The target was the restriction-modification system control element Bcll, from Pseudomonadota.

Target sequence: MKEAQSTESIPEIRLRFAQNLRTLRRLKNISQEELAFSAGISRVYLSDVERGNRAVTIDVMGKLAVGLDVDLVVLLDKNPLQHLA

Starting nanobody, numbered sequentially along the chain: QVQLQESGGGLVQAGGSLRLSCAASGRFVSRMNIGWFRQAPGKEREFVATVYAIRGTTVYADFVKGRFTLSRDNAKNMVYLQMNSLKPEDTAVYYCGAIRLFKDPYDPEEYDYWGQGTQVTVSS

Backbone model:
Amino acid sequence: MKEAQSTESIPEIRLRFAQNLRTLRRLKNISQEELAFSAGISRVYLSDVERGNRAVTIDVMGKLAVGLDVDLVVLLDKNPLQHLA
Amino acid sequence: QVQLQESGGGLVQAGGSLRLSCAASGRFVSRMNIGWFRQAPGKEREFVATVYAIRGTTVYADFVKGRFTLSRDNAKNMVYLQMNSLKPEDTAVYYCGAIRLFKDPYDPEEYDYWGQGTQVTVSS
Repeated sequence: MKEAQSTESIPEIRLRFAQNLRTLRRLKNISQEELAFSAGISRVYLSDVERGNRAVTIDVMGKLAVGLDVDLVVLLDKNPLQHLA
Repeated sequence: QVQLQESGGGLVQAGGSLRLSCAASGRFVSRMNIGWFRQAPGKEREFVATVYAIRGTTVYADFVKGRFTLSRDNAKNMVYLQMNSLKPEDTAVYYCGAIRLFKDPYDPEEYDYWGQGTQVTVSS
């Protein structure tokens, strides 16, 4: 169970995932509600993920990648937009 | 809530064709995979074909190969199953179902929504 690391800072990888997720979702014109529906999570939960406020499981990350039609590696990449060309 | 309604069933002679339609309505239904299953009397519901919401990829049961074609029109929220070269063993009630993207589309127990079904009868 892991919720404690946020007192100092949000881990870089969590921020990267959150930012990539939001960026790709917006570029594909998918609302938070649409993506949350596709991934089987609530919109509120997805909002928390996109703000870096959730330490998500690999299963949730996978469902979000499916909902965006990208490989999960794209959501973890420092340069995610290069995969859209 | 998602609602599904099948149509286009009926009686046809062996070797004939039918086109089944699945009208889908509801919020976010365009982001669901839509599948067709069939059920003959005394048998379990059997996978026929699925069209994926993303990219429109289609998959078919082995017994259908070459005879049925599945297509999807997201603008109208319609899915069509064109059935050619029909055989008496294709006689069944055909159901369309909707399933979320991460679930197994071959497994009828994974489907979130079902239509009421449409009867297809193929006479010899």

Every structure and every effect on binding described here came from a prediction model and its scoring of the interface, not from measurement.

The first candidate combined Y52R, R55G and P105V, and it came out ahead of the starting design in the prediction. In CDR2, the binder's Arg55 had formed a salt bridge with the target's Asp69, which glycine merely grazed. Positions 52 and 105 made no lasting contact before or after. Elsewhere, the binder's Arg31 gained packing against the target's Phe37, and its Leu101 settled against the target's Ser38. The binder's Phe102 left the target's Ala39 and Gly40 for Val66, while staying on Lys63. The salt bridge was evidently dispensable in this combination, though no single substitution could be credited. This candidate became the parent, the design on which further changes were made.

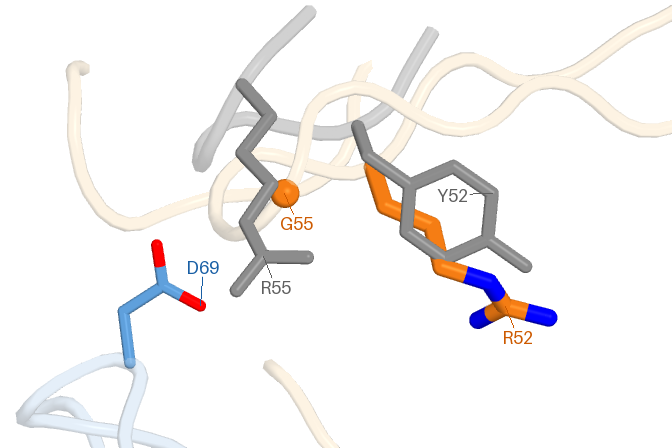
R55G and Y52R near the target's Asp69, with old side chains in gray, new ones in orange and target residues in blue. Only one of the repeated predictions is pictured each time, with dashes for its possible hydrogen bonds; the text counts only contacts that most of the models share.

T57S was predicted to be neutral. Neither threonine nor serine engaged the target from this CDR2 position, so removing a methyl group while keeping the hydroxyl probably changed little. The parent kept Thr57.

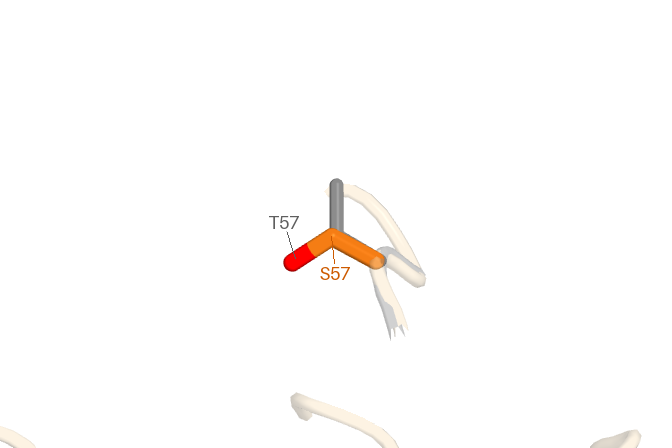
T57S, with no target residue close enough to be drawn.

With F102I, the candidate was far inferior by the score and was dropped. The CDR3 phenylalanine had rested against the target's Lys63 and Val66, whereas the variant could not be placed reliably on the target. Isoleucine is also hydrophobic, so the ring's reach and flat face probably mattered, perhaps for covering both the valine and the aliphatic stem of the lysine.

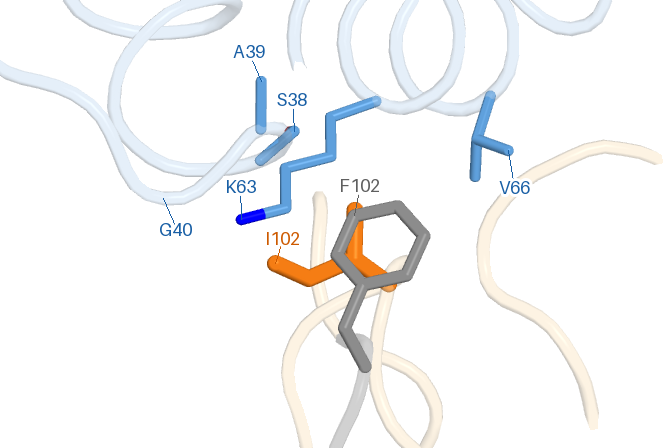
F102I beside the target's Ser38, Ala39, Gly40, Lys63 and Val66.

F28I, I54V and R100E together fell far behind in the prediction and were discarded. In the parent, Phe28 lay against the target's Glu33, Glu34 and Phe37, and Ile54 against Asp69. The binder's Arg100 packed against the target's Phe37 and hydrogen-bonded to its backbone. The variant had no dependable binding mode. Losing a ring, shortening a side chain and reversing a charge could each have contributed.

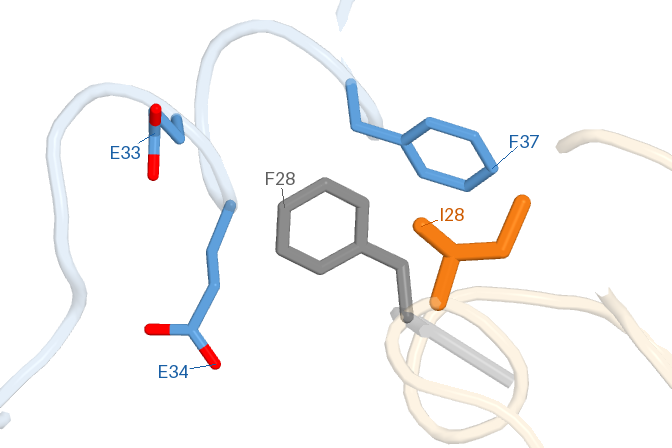
F28I laid onto the parent's pose, with the target's Glu33, Glu34 and Phe37.

Y106R was predicted to be beneficial and was carried into the new parent. Neither side chain at this CDR3 position stayed in touch with the target, so the contacts did not explain the gain. An effect on loop conformation was possible, as was longer-range attraction to a site containing the target's Glu33, Glu34 and Asp69.

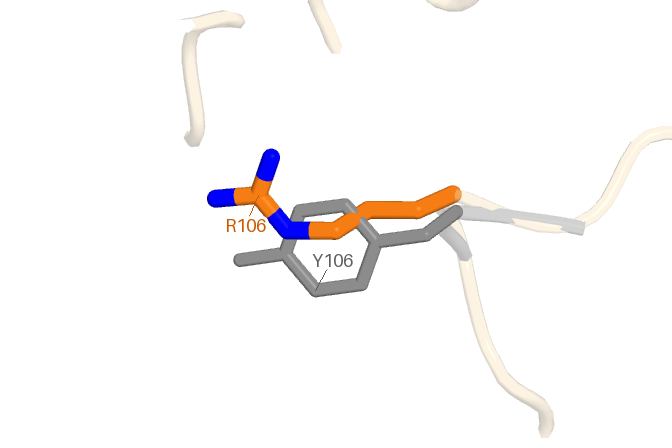
Y106R, with no target residue within drawing range.

L101A proved strongly deleterious in the prediction and was not kept. The CDR3 leucine had packed against the target's Ser38, but alanine only brushed Ser38 and Val66. The binder's Arg31 lost its packing on the target's Phe37, Arg100 lost its hydrogen bond to that residue's backbone, and Phe102 came away from the target's Val66. New contacts from the binder's Arg31 to the target's Glu34, and from Ile54 to Gly67, did not compensate. The leucine's bulk seemed to help seat the surrounding side chains.

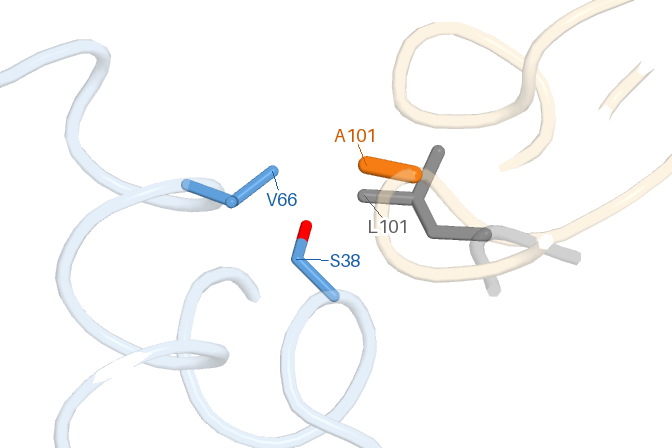
L101A beside the target's Ser38 and Val66.

The R106D candidate was inferior by the score, so Arg106 stayed. Aspartate, like arginine, made no persistent contact. With arginine ahead of both tyrosine and aspartate, a preference for positive charge here was plausible, although still an inference.

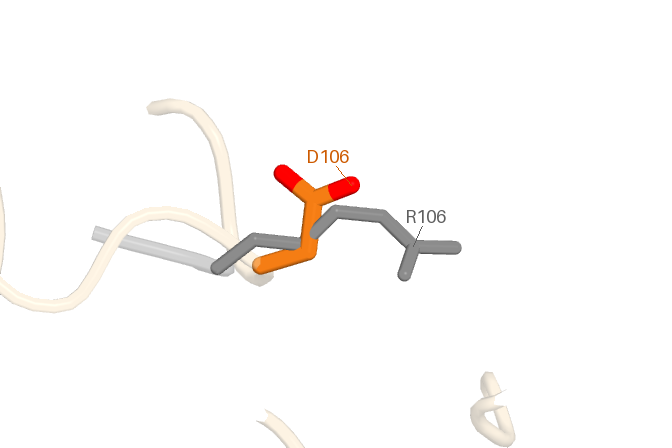
R106D, with no target residue near enough to appear.

Combining T57S, K103G and P108E put the next candidate behind in the prediction, and the parent was retained. None of these positions held a contact with the target in either form, yet the binder's Arg100 lost its hydrogen bond to the backbone of the target's Phe37. T57S had been neutral alone in an earlier parent, which pointed toward the CDR3 substitutions. Together they made the loop more negative and probably more flexible.

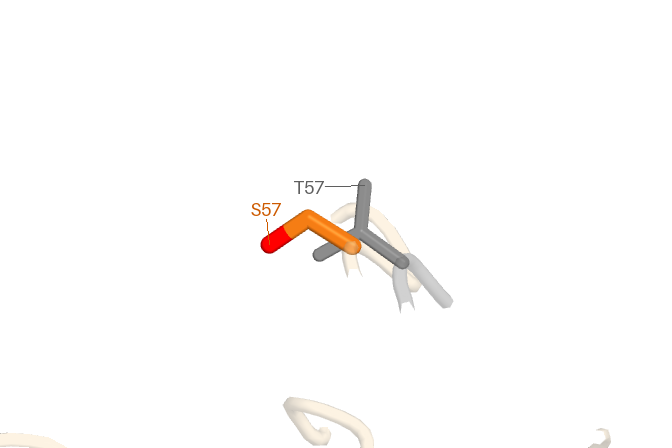
T57S in the combined candidate, with no target residue in range.

L101P was predicted to be deleterious and was set aside. Proline still packed against the target's Ser38, and the binder gained packing from Arg31 to Glu34, Ile54 to Gly67 and Phe102 to Ser38. As with alanine, however, the binder's Arg100 lost its hydrogen bond to the target's Phe37, and its Phe102 left Val66. Proline's retained contact may explain why it cost less than alanine, but neither appeared to support the loop as leucine did.

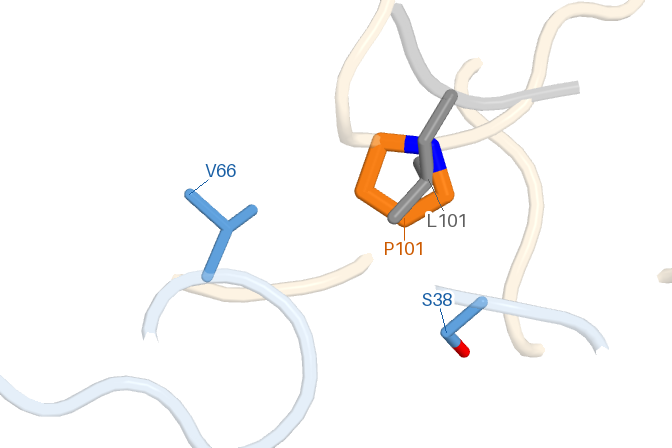
L101P beside the target's Ser38 and Val66.

D112A yielded a candidate that was superior by the score, and it became the parent. Neither aspartate nor alanine had a stable contact from this position near the end of CDR3. Removing a negative charge fitted the trend at position 106, but an effect on loop shape was just as possible.

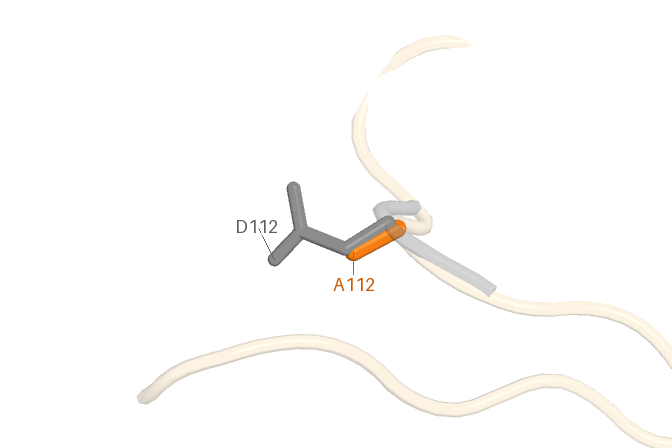
D112A, with no target residue close enough to be shown.

F28M left the prediction essentially unchanged. Methionine lay against the target's Glu33, Glu34 and Phe37, just as phenylalanine had. This CDR1 position therefore did not seem to need an aromatic ring, provided a long nonpolar side chain covered the same patch of helix. The parent kept Phe28.

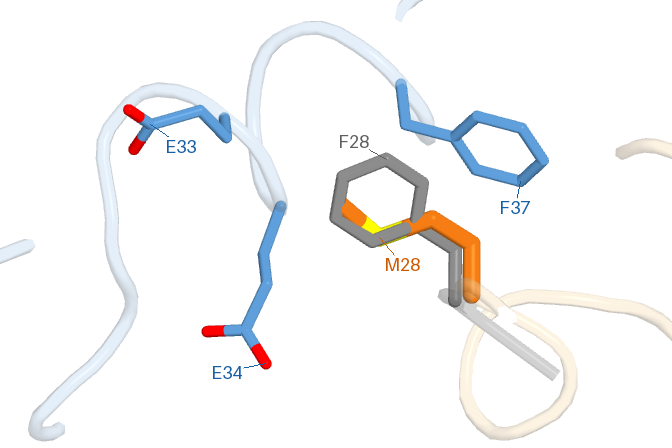
F28M against the target's Glu33, Glu34 and Phe37.

The candidate carrying F28Y, I54R and P108E came out far behind in the prediction and was rejected. No reliable complex emerged to replace the parent's, in which Phe28 met the target's Glu33, Glu34 and Phe37, Ile54 met Asp69, and Pro108 made no regular contact. Arginine might have seemed a natural partner for the target's Asp69, but any such benefit did not rescue the combination. The added hydroxyl, the bulkier charged residue and the lost proline could not be judged separately.

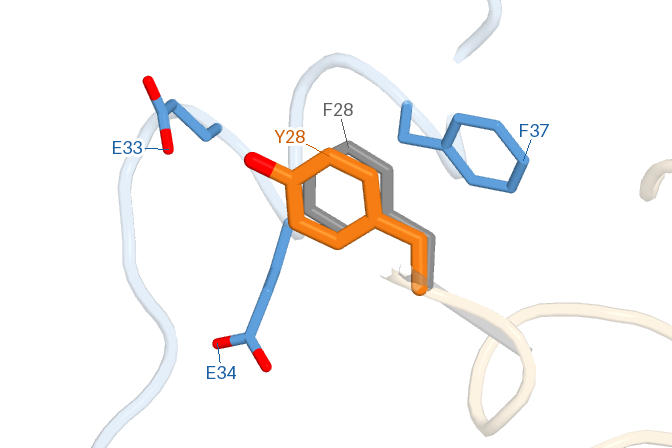
F28Y laid onto the parent's pose, beside the target's Glu33, Glu34 and Phe37.

By the score, E110D was level with the parent, and it was not adopted. This CDR3 position made no lasting contact with either residue, and the substitution shortened the side chain while preserving its charge.

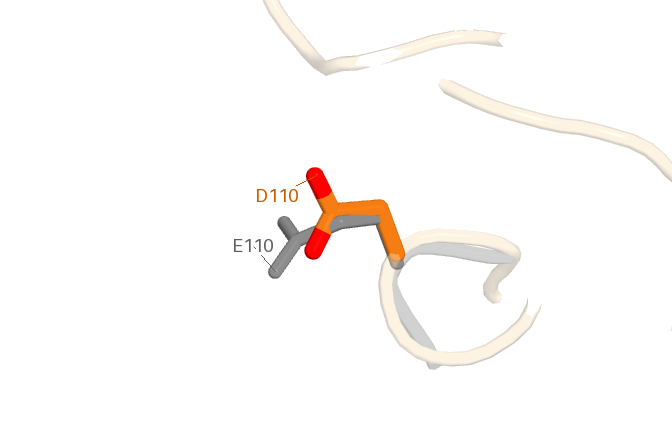
E110D, with no target residue within drawing range.

R27S, I54A and F102V were jointly predicted to be severely deleterious, and none was kept. In the parent, Arg27 formed a salt bridge with the target's Glu33, Ile54 packed against Asp69, and Phe102 against Lys63 and Val66. With a smaller side chain in each CDR, the binder found no convincing placement. Given the isoleucine result, valine at 102 might have been enough to cause this, leaving the importance of the other positions open.

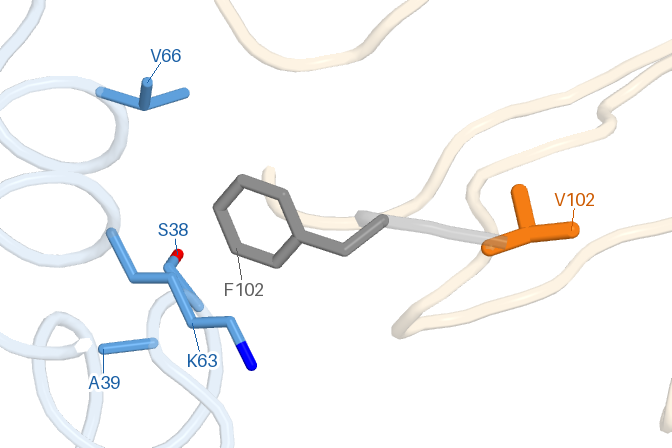
F102V laid onto the parent's pose, with the target's Ser38, Ala39, Lys63 and Val66.

F102S also fell far behind in the prediction and was dropped. The parent's packing against the target's Lys63 and Val66 gave way to an uncertain binding mode. Small, polar serine and branched, nonpolar isoleucine had now each been costly alone, suggesting that the broad ring was what this surface needed.

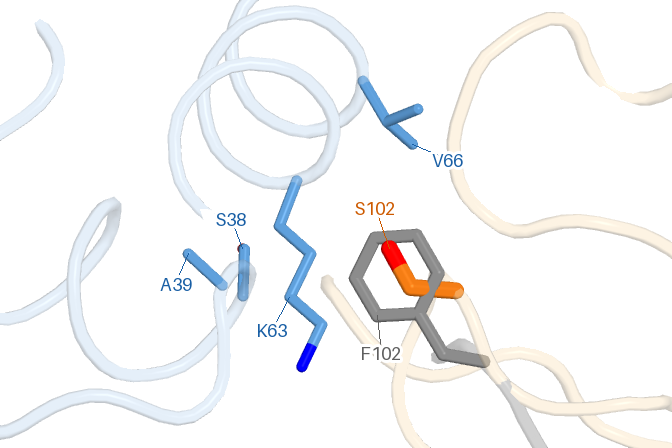
F102S beside the target's Ser38, Ala39, Lys63 and Val66.

The R31L candidate was far inferior by the score, so the arginine remained. From CDR1, Arg31 had packed against the target's Phe37 and hydrogen-bonded to Ser38 and the backbone of Gly67. Leucine packed against Glu34 and Phe37, and the binder's Ile54 gained contact with the target's Gly67, but the hydrogen bonds were gone. The likely loss was arginine's long reach and polar tip, which had linked separate helices of the target.

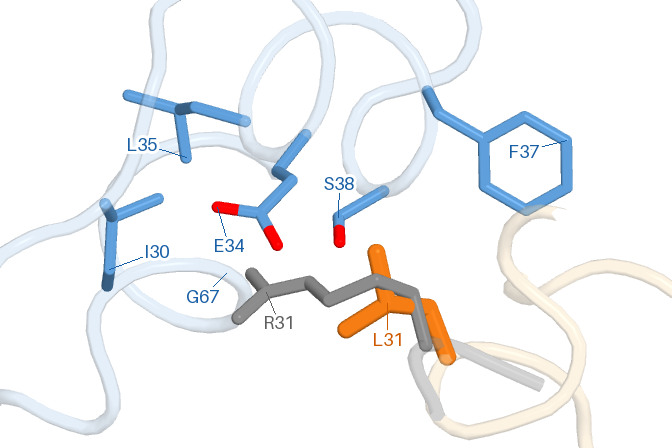
R31L among the target's Ile30, Glu34, Leu35, Phe37, Ser38 and Gly67.

For F28D, the predicted effect was strongly deleterious, and the parent stood. Phenylalanine had covered the target's Glu33, Glu34 and Phe37, but the aspartate variant could not be positioned with confidence. A short carboxylate would offer little to the aromatic ring and probably repel the glutamates, whereas the tolerated methionine was long and uncharged.

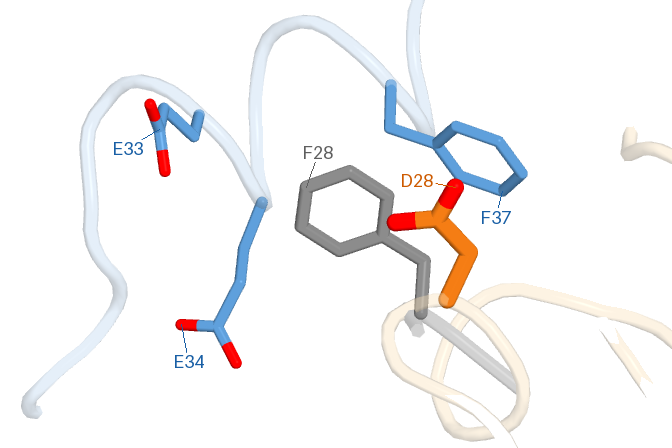
F28D laid onto the parent's pose, near the target's Glu33, Glu34 and Phe37.

G55S was predicted to be neutral and was not carried forward. Serine, like glycine, only skimmed the target's Asp69. The binder's Arg31 gained packing and a backbone hydrogen bond with the target's Glu34, and its Ile54 reached Gly67. Those same contacts had appeared with L101A, so they seemed to bring little benefit in themselves.

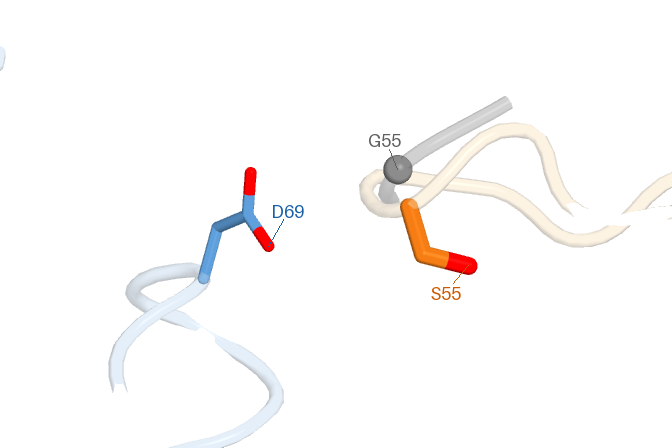
G55S near the target's Asp69.

The best design overall carried Y52R, R55G, P105V, Y106R and D112A. It was far superior to the starting nanobody by the score, although its modelled interface was only moderately confident.

Final sequence: QVQLQESGGGLVQAGGSLRLSCAASGRFVSRMNIGWFRQAPGKEREFVATVRAIGGTTVYADFVKGRFTLSRDNAKNMVYLQMNSLKPEDTAVYYCGAIRLFKDVRDPEEYAYWGQGTQVTVSS

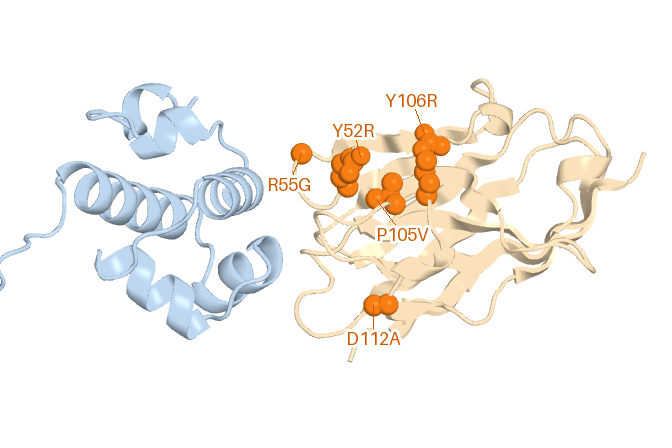
The final complex, with the target in pale blue, the binder in pale orange and side chains that differ from the start as orange spheres.

The predictions favored a binder gathered around the target's Phe37 and Ser38 and extending to Lys63, Val66 and Gly67. The best-supported binder residues were Phe102 against Lys63 and Val66, Leu101 against Ser38, and Arg31 donating hydrogen bonds to Ser38 and the Gly67 backbone. Position 28 needed a long nonpolar side chain, phenylalanine or methionine, across the target's Glu33, Glu34 and Phe37. The binder's Arg27 paired with Glu33, Met32 and Arg100 lay against Phe37, and Ile54 met Asp69, but none of these was tested alone.

Away from the contacts, the predictions favored a less negative CDR3, with arginine at 106 and alanine at 112, and tolerated conservative changes at 55, 57 and 110. They disfavored smaller side chains at 101 and 102, a purely hydrophobic replacement for Arg31, and aspartate at 28 or 106.